The target is a bacterial Roadblock/LAMTOR2 domain-containing protein.

Target sequence: MPFKAILKTLVEKTRGATGAILLDWEGEAVADFSKISDIDLPAIGAHKDIILNRTRDALTRLKGENMSPNAFIGDGVKTIGISTELAKIALSTIKEGYYLVVTMEKNKPLGMAFFESKKAIKDIEREMG

Starting minibinder sequence: MKIIFYVVSVLKGDEFKDVYDGIETIEETLKLLKEAEKKYKDIQVVLVIVFEDGTKIYILLNN

Predicted complex (target, then binder):
């Protein structure tokens, strides 16, 4: 219940957001909130491996240039935006292997999603203990 | 999946503004990232990775 309230606030404060889902380390939904009833938030969560694999490929190419210790691999990537022909998503990593996914209208900028996700993550992590 | 090019952007408010576009090598990307962080100290610098299928990944560098 408290997680859903945090997700609701996140979506309501983020112009262009259509929904949000909190996933555990196994990719199972812990909580979700959607403004529109026809979004399949659990299916979006199942695409997280594709997202992470493409991000990993990119970071691997950067690693050879001594990029990773100060940006990604020691501390982890906190928030990633993904834009395809089919979807616009902000993905954020949380402690204990949890993930926050925010879905966006395709014509809306990701920047607000990044900003509001940082705030929501603080609330989520506080609730997790 | 093949990376076509890189973009260095800044997040100004809720919008991305491209600073260096069409970067084809990782060496030049790292150089330009350092330049952008130096020039835009109080603004979030973002690495954008463009894949051949049109997918874009935006990575917020830690500041």
């Amino acid at each position: 219940m408290p997680f859903k309230a945090i997700l609701k606030t996140l979506v309501e404060k983020t112009r262009g957001a259509t929904g949000a889902i909190l996933l555990d380390w196994e990719g199972e939904a812990v909580a979700d909130f959607s403004k529109i009833s026809d979004i399949d938030l659990p299916a979006i969560g199942a695409h997280k491996d594709i997202i992470l694999n493409r991000t990993r490929d990119a970071l691997t190419r950067l690693k050879g240039e001594n990029m990773s210790p100060n940006a990604f691999i020691g501390d982890g990537v906190k928030t990633i935006g993904i834009s395809t022909e089919l979807a616009k998503i902000a993905l954020s990593t949380i402690k204990e292997g949890y993930y926050l996914v925010v879905t966006m209208e395709k014509n809306k900028p990701l920047g607000m999603a990044f900003f509001e996700s940082k705030k929501a993550i603080k609330d989520i992590e506080r609730e997790m203990g | 999946m093949k990376i076509i090019f890189y973009v260095v952007s800044v997040l100004k408010g809720d919008e991305f503004k491209d600073v260096y576009d069409g970067i084809e090598t990782i060496e030049e990307t790292l150089k330009l990232l350092k330049e952008a962080e130096k020039k835009y100290k109080d603004i979030q610098v973002v690495l954008v990775i463009v894949f051949e299928d049109g997918t874009k990944i935006y990575i917020l560098l830690n500041n």

All structures and binding outcomes here come from computation rather than measurement.

Problem: Does the binder mutation Y58M improve predicted binding over the starting design, the first parent?

Solution: No, predicted binding stays about the same. On binder strand 4, Y58 forms a backbone hydrogen bond with target G81 and rests against target G81, L110 and F114. Methionine keeps the bond and trades target F114 for I82, apparently an even hydrophobic exchange. The parent stays.

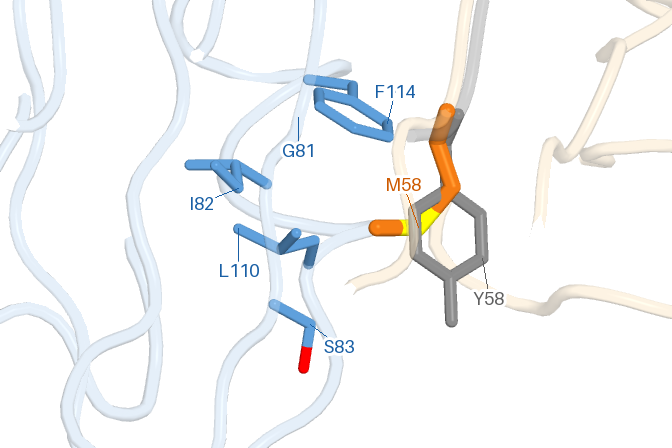
Y58M, with the old side chain gray, the new one orange, and target G81, I82, L110 and F114 blue. The close-ups each come from a single predicted structure, whose polar contacts are dashed; the discussion ignores those that don't recur across predictions.

Problem: Is the variant combining D14H and Y58M a predicted improvement over the parent?

Solution: No, it is on par. In a binder loop, D14 touches target P109, G111 and M112 and forms a backbone hydrogen bond with G111. Histidine loses that bond and the P109 contact, while M58 makes the same exchange as before. The lost contacts seem dispensable, and neither mutation is kept.

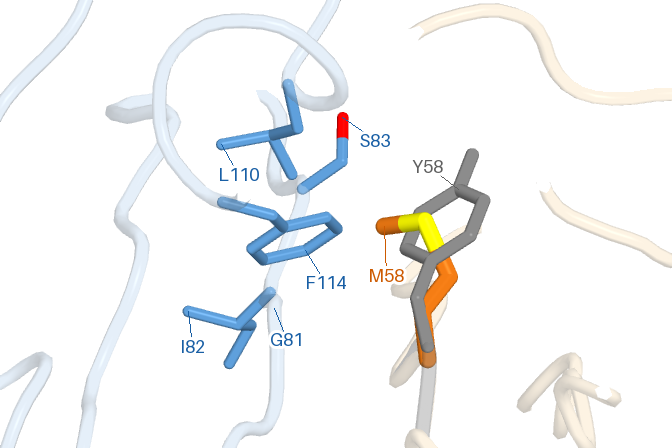
Y58M in the double variant, with target G81, I82, L110 and F114.

Problem: Would the variant with D14G and I57L be expected to bind better or worse than the parent?

Solution: Better. Binder G14 gives up the aspartate's packing, and its backbone hydrogen bond moves from target G111 to M112. On strand 4, I57 touches only target R54, whereas leucine also reaches target T55 and I80. A more flexible loop or a better side-chain fit could help, but the two effects cannot be separated. Both mutations enter the parent.

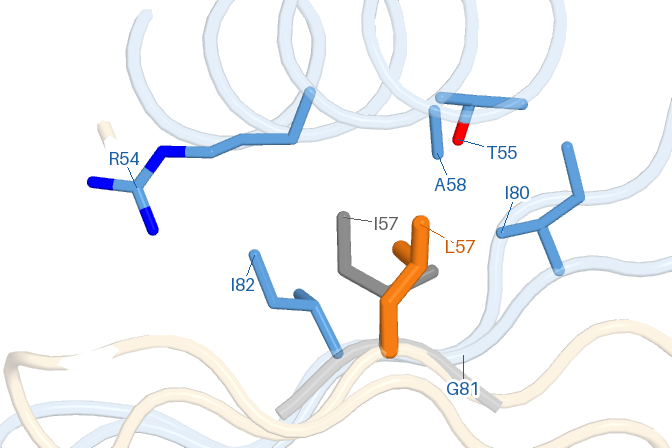
I57L with target R54, T55, I80 and I82.

Problem: What happens to predicted binding with M1Y and K2D?

Solution: It is roughly unchanged. At the binder's N-terminus, M1 lies against target R54, and its backbone hydrogen-bonds to target R61. Tyrosine only grazes both. Binder position 2 hardly meets R61 with either charge, suggesting that this end contributes little. Both mutations are dropped.

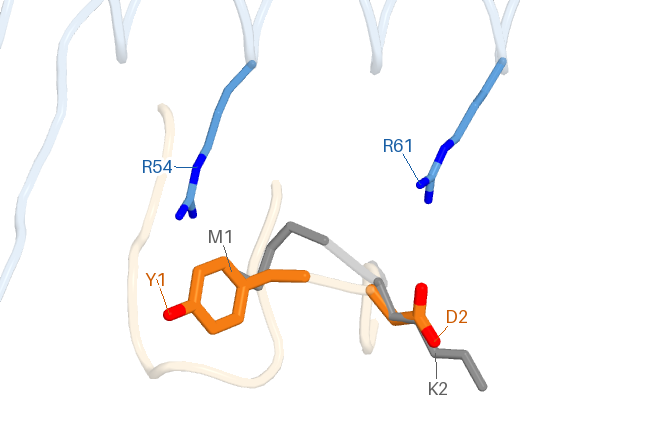
M1Y and K2D with target R54 and R61.

Problem: Is predicted binding diminished in the I26P variant?

Solution: No, it is enhanced. In binder helix 1, I26 contacts target R61, L62 and E65, and proline keeps the first two. Binder T29 gains contact with target L62, and binder L57 with target I82. Proline can suit the first turn of a helix, and its rigidity may settle this one against the target. I26P is carried forward.

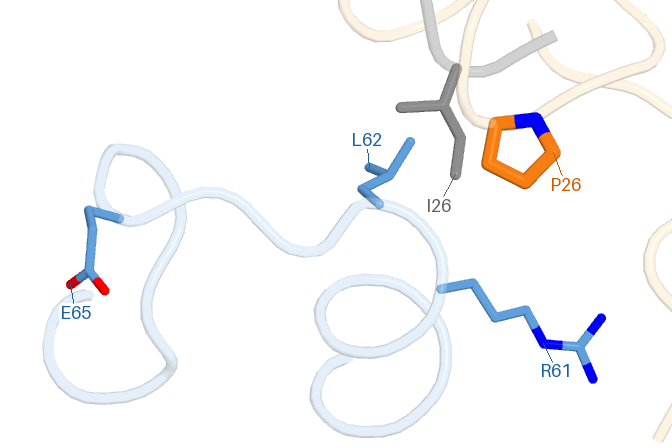
I26P with target R61, L62 and E65.

Problem: Does K34T strengthen predicted binding?

Solution: No, it stays about the same. Neither lysine nor threonine at this site in binder helix 1 makes lasting contact with the target, which probably explains why removing the charge matters little. The parent keeps K34.

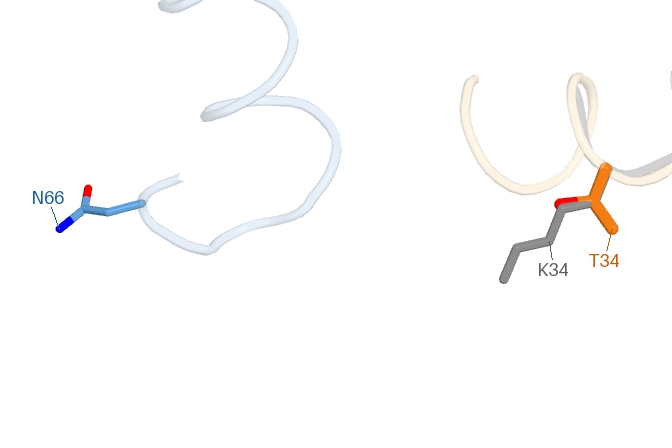
K34T with target N66.

Problem: Is the L57S variant predicted to improve on the parent?

Solution: No, the two are comparable. Binder L57 nestles among target I51, R54, T55, I80 and I82. The small, polar serine replaces that packing with a hydrogen bond to target T55, while binder I3 and I49 gain contact with target A58. These gains may offset the loss. L57 stays.

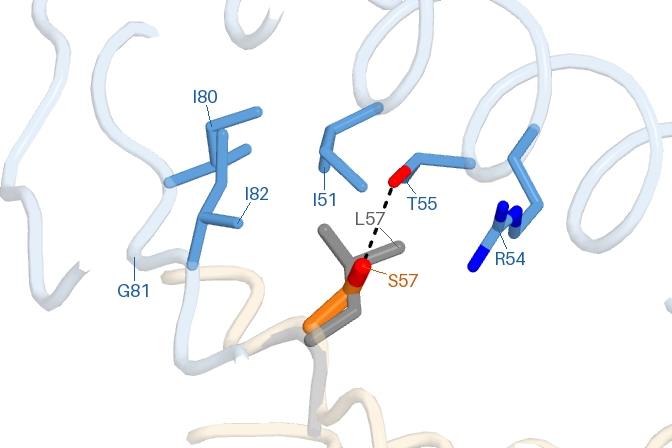
L57S with target I51, R54, T55, I80 and I82.

Problem: Would the M1I variant be expected to bind better or worse than the parent?

Solution: Neither; about the same. Isoleucine, also hydrophobic, preserves both the terminal methionine's contact with target R54 and its backbone hydrogen bond to target R61. The mutation is not kept.

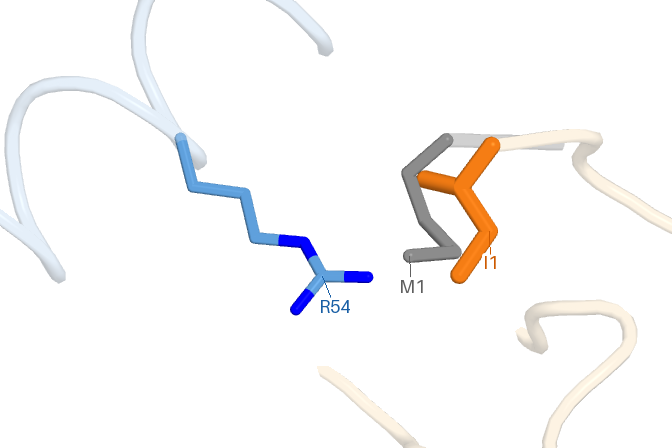
M1I with target R54.

Problem: What do K56H and L57I together do to predicted binding?

Solution: Very little. Binder position 56 bonds to target S83 through the backbone, which histidine does just as lysine does. Next along strand 4, isoleucine retains target R54 and I82 but loses target I51, T55 and I80. New contacts elsewhere, including a hydrogen bond from binder Q44 to target K118, may compensate. The parent stands.

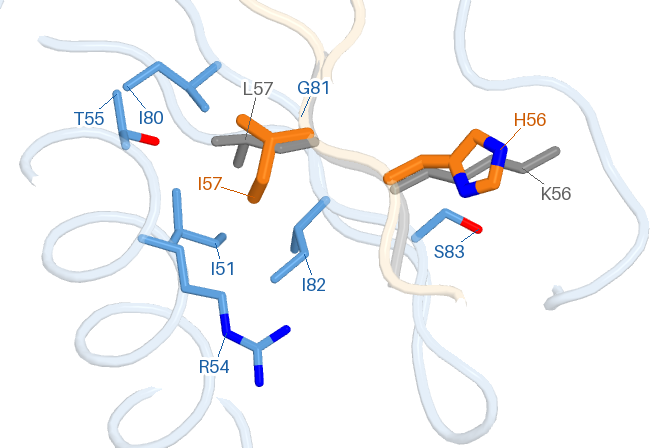
K56H and L57I with target R54, I80, I82 and S83.

Problem: Does L57P diminish predicted binding?

Solution: Yes, severely. Leucine sits between the target's helix and strand, but with proline no reliable complex emerges, so there are no new contacts to compare. Proline lacks an amide hydrogen and restricts the backbone, so it probably disrupts the pairing of binder strand 4 with the target. That would explain why serine and isoleucine are tolerated here. L57P is discarded.

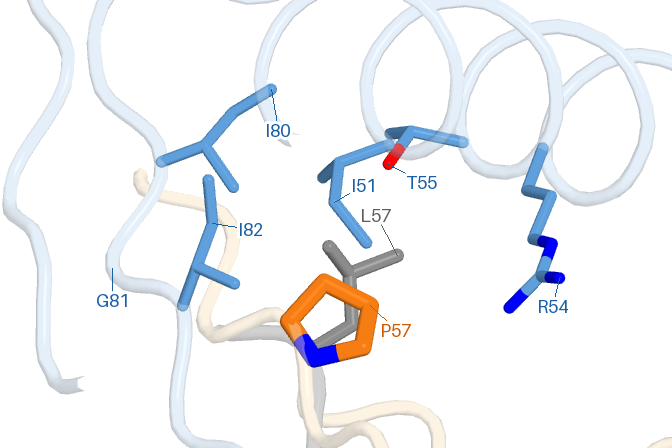
L57P with target R54, T55, I80, G81 and I82.

Problem: Do T55N and L61S raise predicted binding?

Solution: No, it falls. On strand 4, binder T55 hydrogen-bonds to target R54 and touches target R54 and I82; asparagine instead meets only target T84. In the loop after the strand, binder L61 has no lasting contact, while serine reaches target F72. Losing the hold on R54 is a plausible cause, though neither mutation is tested alone. Neither is kept.

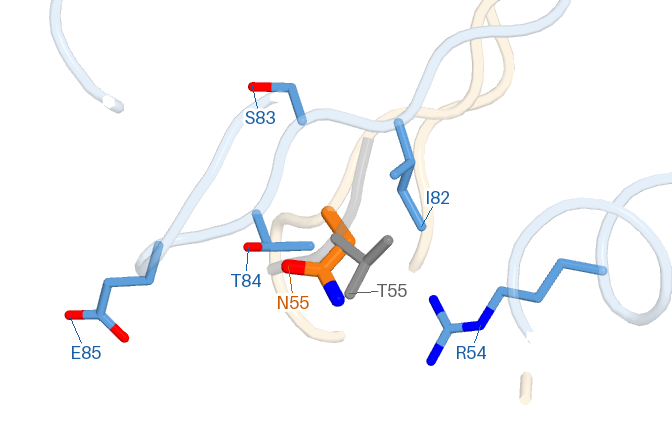
Binder T55N with target R54, I82 and T84.

Problem: Is the G13R variant an advance on the parent in predicted binding?

Solution: No, it is on par. This binder loop position only brushes target M112, whether glycine or arginine, so the added charge finds no evident partner. Binder L61 gains contact with target F72 without clear benefit. G13 stays.

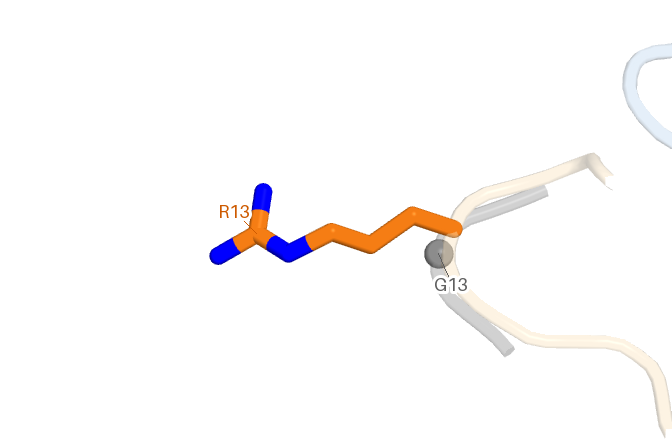
G13R, with no target residue near enough to draw.

Problem: Would G13M make modelled binding better or worse?

Solution: Neither. Like glycine, methionine scarcely reaches target M112, suggesting that a hydrophobic side chain has as little to grip from this loop position as a charged one. The parent is unchanged.

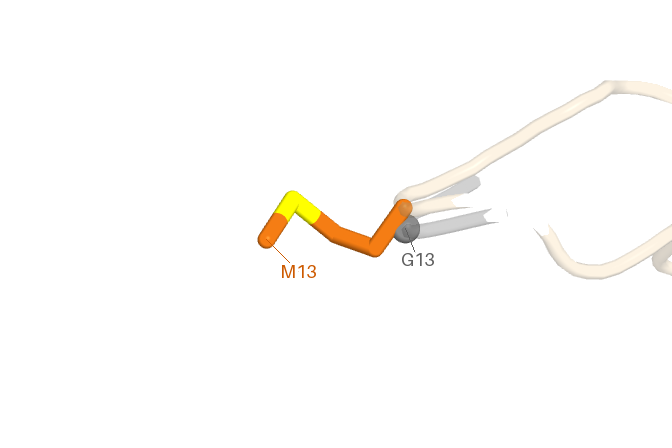
G13M, with no target residue close enough to show.

Problem: What happens to predicted binding with L11R?

Solution: It improves. On binder strand 1, L11 contacts target G111 and F114, while arginine contacts G111 and F115. Its long chain and flat, charged tip may suit the aromatic ring of F115. Binder E15 also gains target P109, binder Q44 hydrogen-bonds to the backbone of target F114, and the backbone bond of binder G14 moves from target M112 to G111. L11R joins the parent.

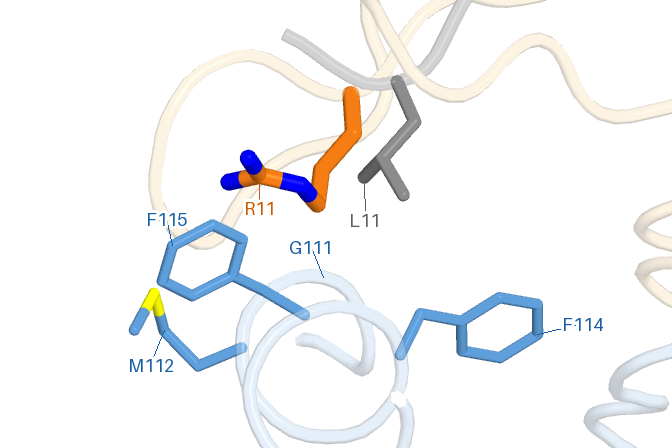
L11R with target G111, M112, F114 and F115.

Problem: Is predicted binding weakened in the F51Y variant?

Solution: No, it is greatly enhanced. On binder strand 3, both rings lie against target R54, and the added hydroxyl shows no new hydrogen bond to the target, so local contacts do not explain the gain. The binder shifts, however: its M1 gains target A58 and R61 and its I4 gains target M67, while its R11, G14 and E15 lose contacts with target G111 or P109. The new seating may be responsible. F51Y is carried forward.

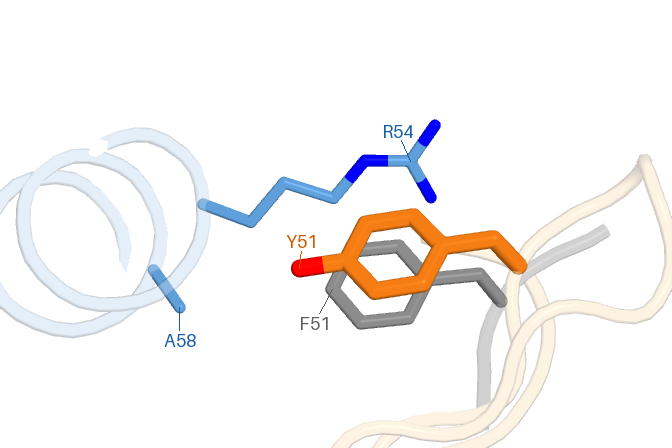
F51Y with target R54 and A58.

Problem: Does L30I make predicted binding stronger?

Solution: No, it becomes far weaker. In binder helix 1, L30 presses against target F72, whereas isoleucine only skims target L62. The binder shifts again, losing the contacts just gained by its M1 and I4. Isoleucine branches closer to the backbone and may be unable to support the same seating. L30 stays.

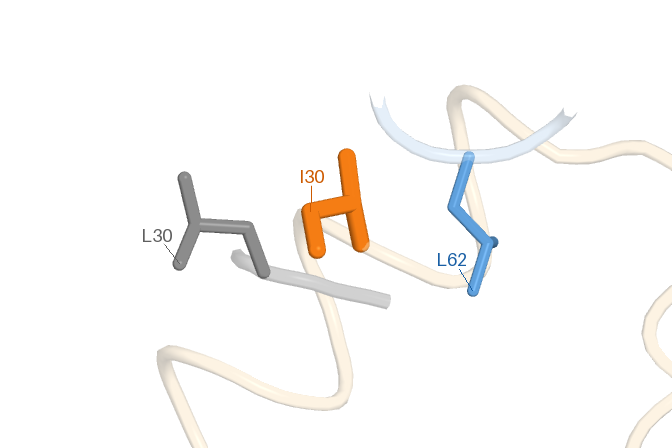
L30I with target L62, the old binder overlaid on the new pose.

The best design carries L11R, D14G, I26P, F51Y and I57L, and is predicted to bind far better than the starting design.

Final sequence: MKIIFYVVSVRKGGEFKDVYDGIETPEETLKLLKEAEKKYKDIQVVLVIVYEDGTKLYILLNN

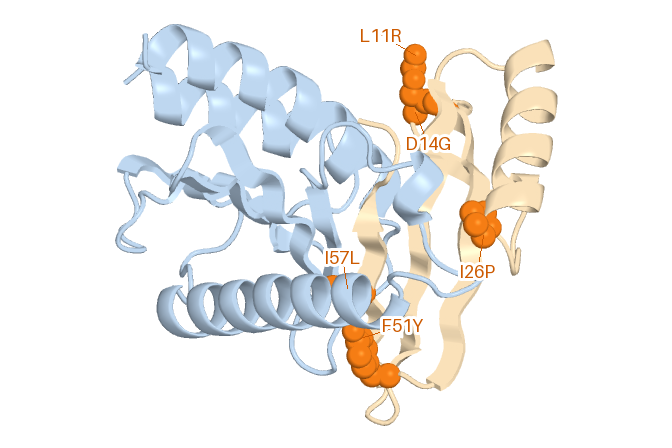
The final complex, with the target pale blue, the binder pale orange and the mutated side chains as orange spheres.

The predictions favor a binder that pairs strand to strand with the target, with backbone hydrogen bonds from binder K56, Y58 and L60 to target S83, G81 and T79. Side chains here have some freedom: leucine, isoleucine or serine serves at 57, and tyrosine or methionine at 58. Around target R54, the favored binder offers tyrosine at 51, a salt bridge from D53 and probably threonine at 55.

Two further patches complete the modelled interface. Target M67, P69 and F72 take largely hydrophobic partners, with proline favored at binder position 26 and leucine at 30. Target M112 and F115 meet the long arginine at binder position 11 and the aromatic F16. Nearby, glycine at binder position 14 is favored in combination with I57L.

The predictions argue against proline at binder position 57, isoleucine at 30, and T55N combined with L61S, and they show little to gain from the mutations tried at 1, 2, 13 and 34.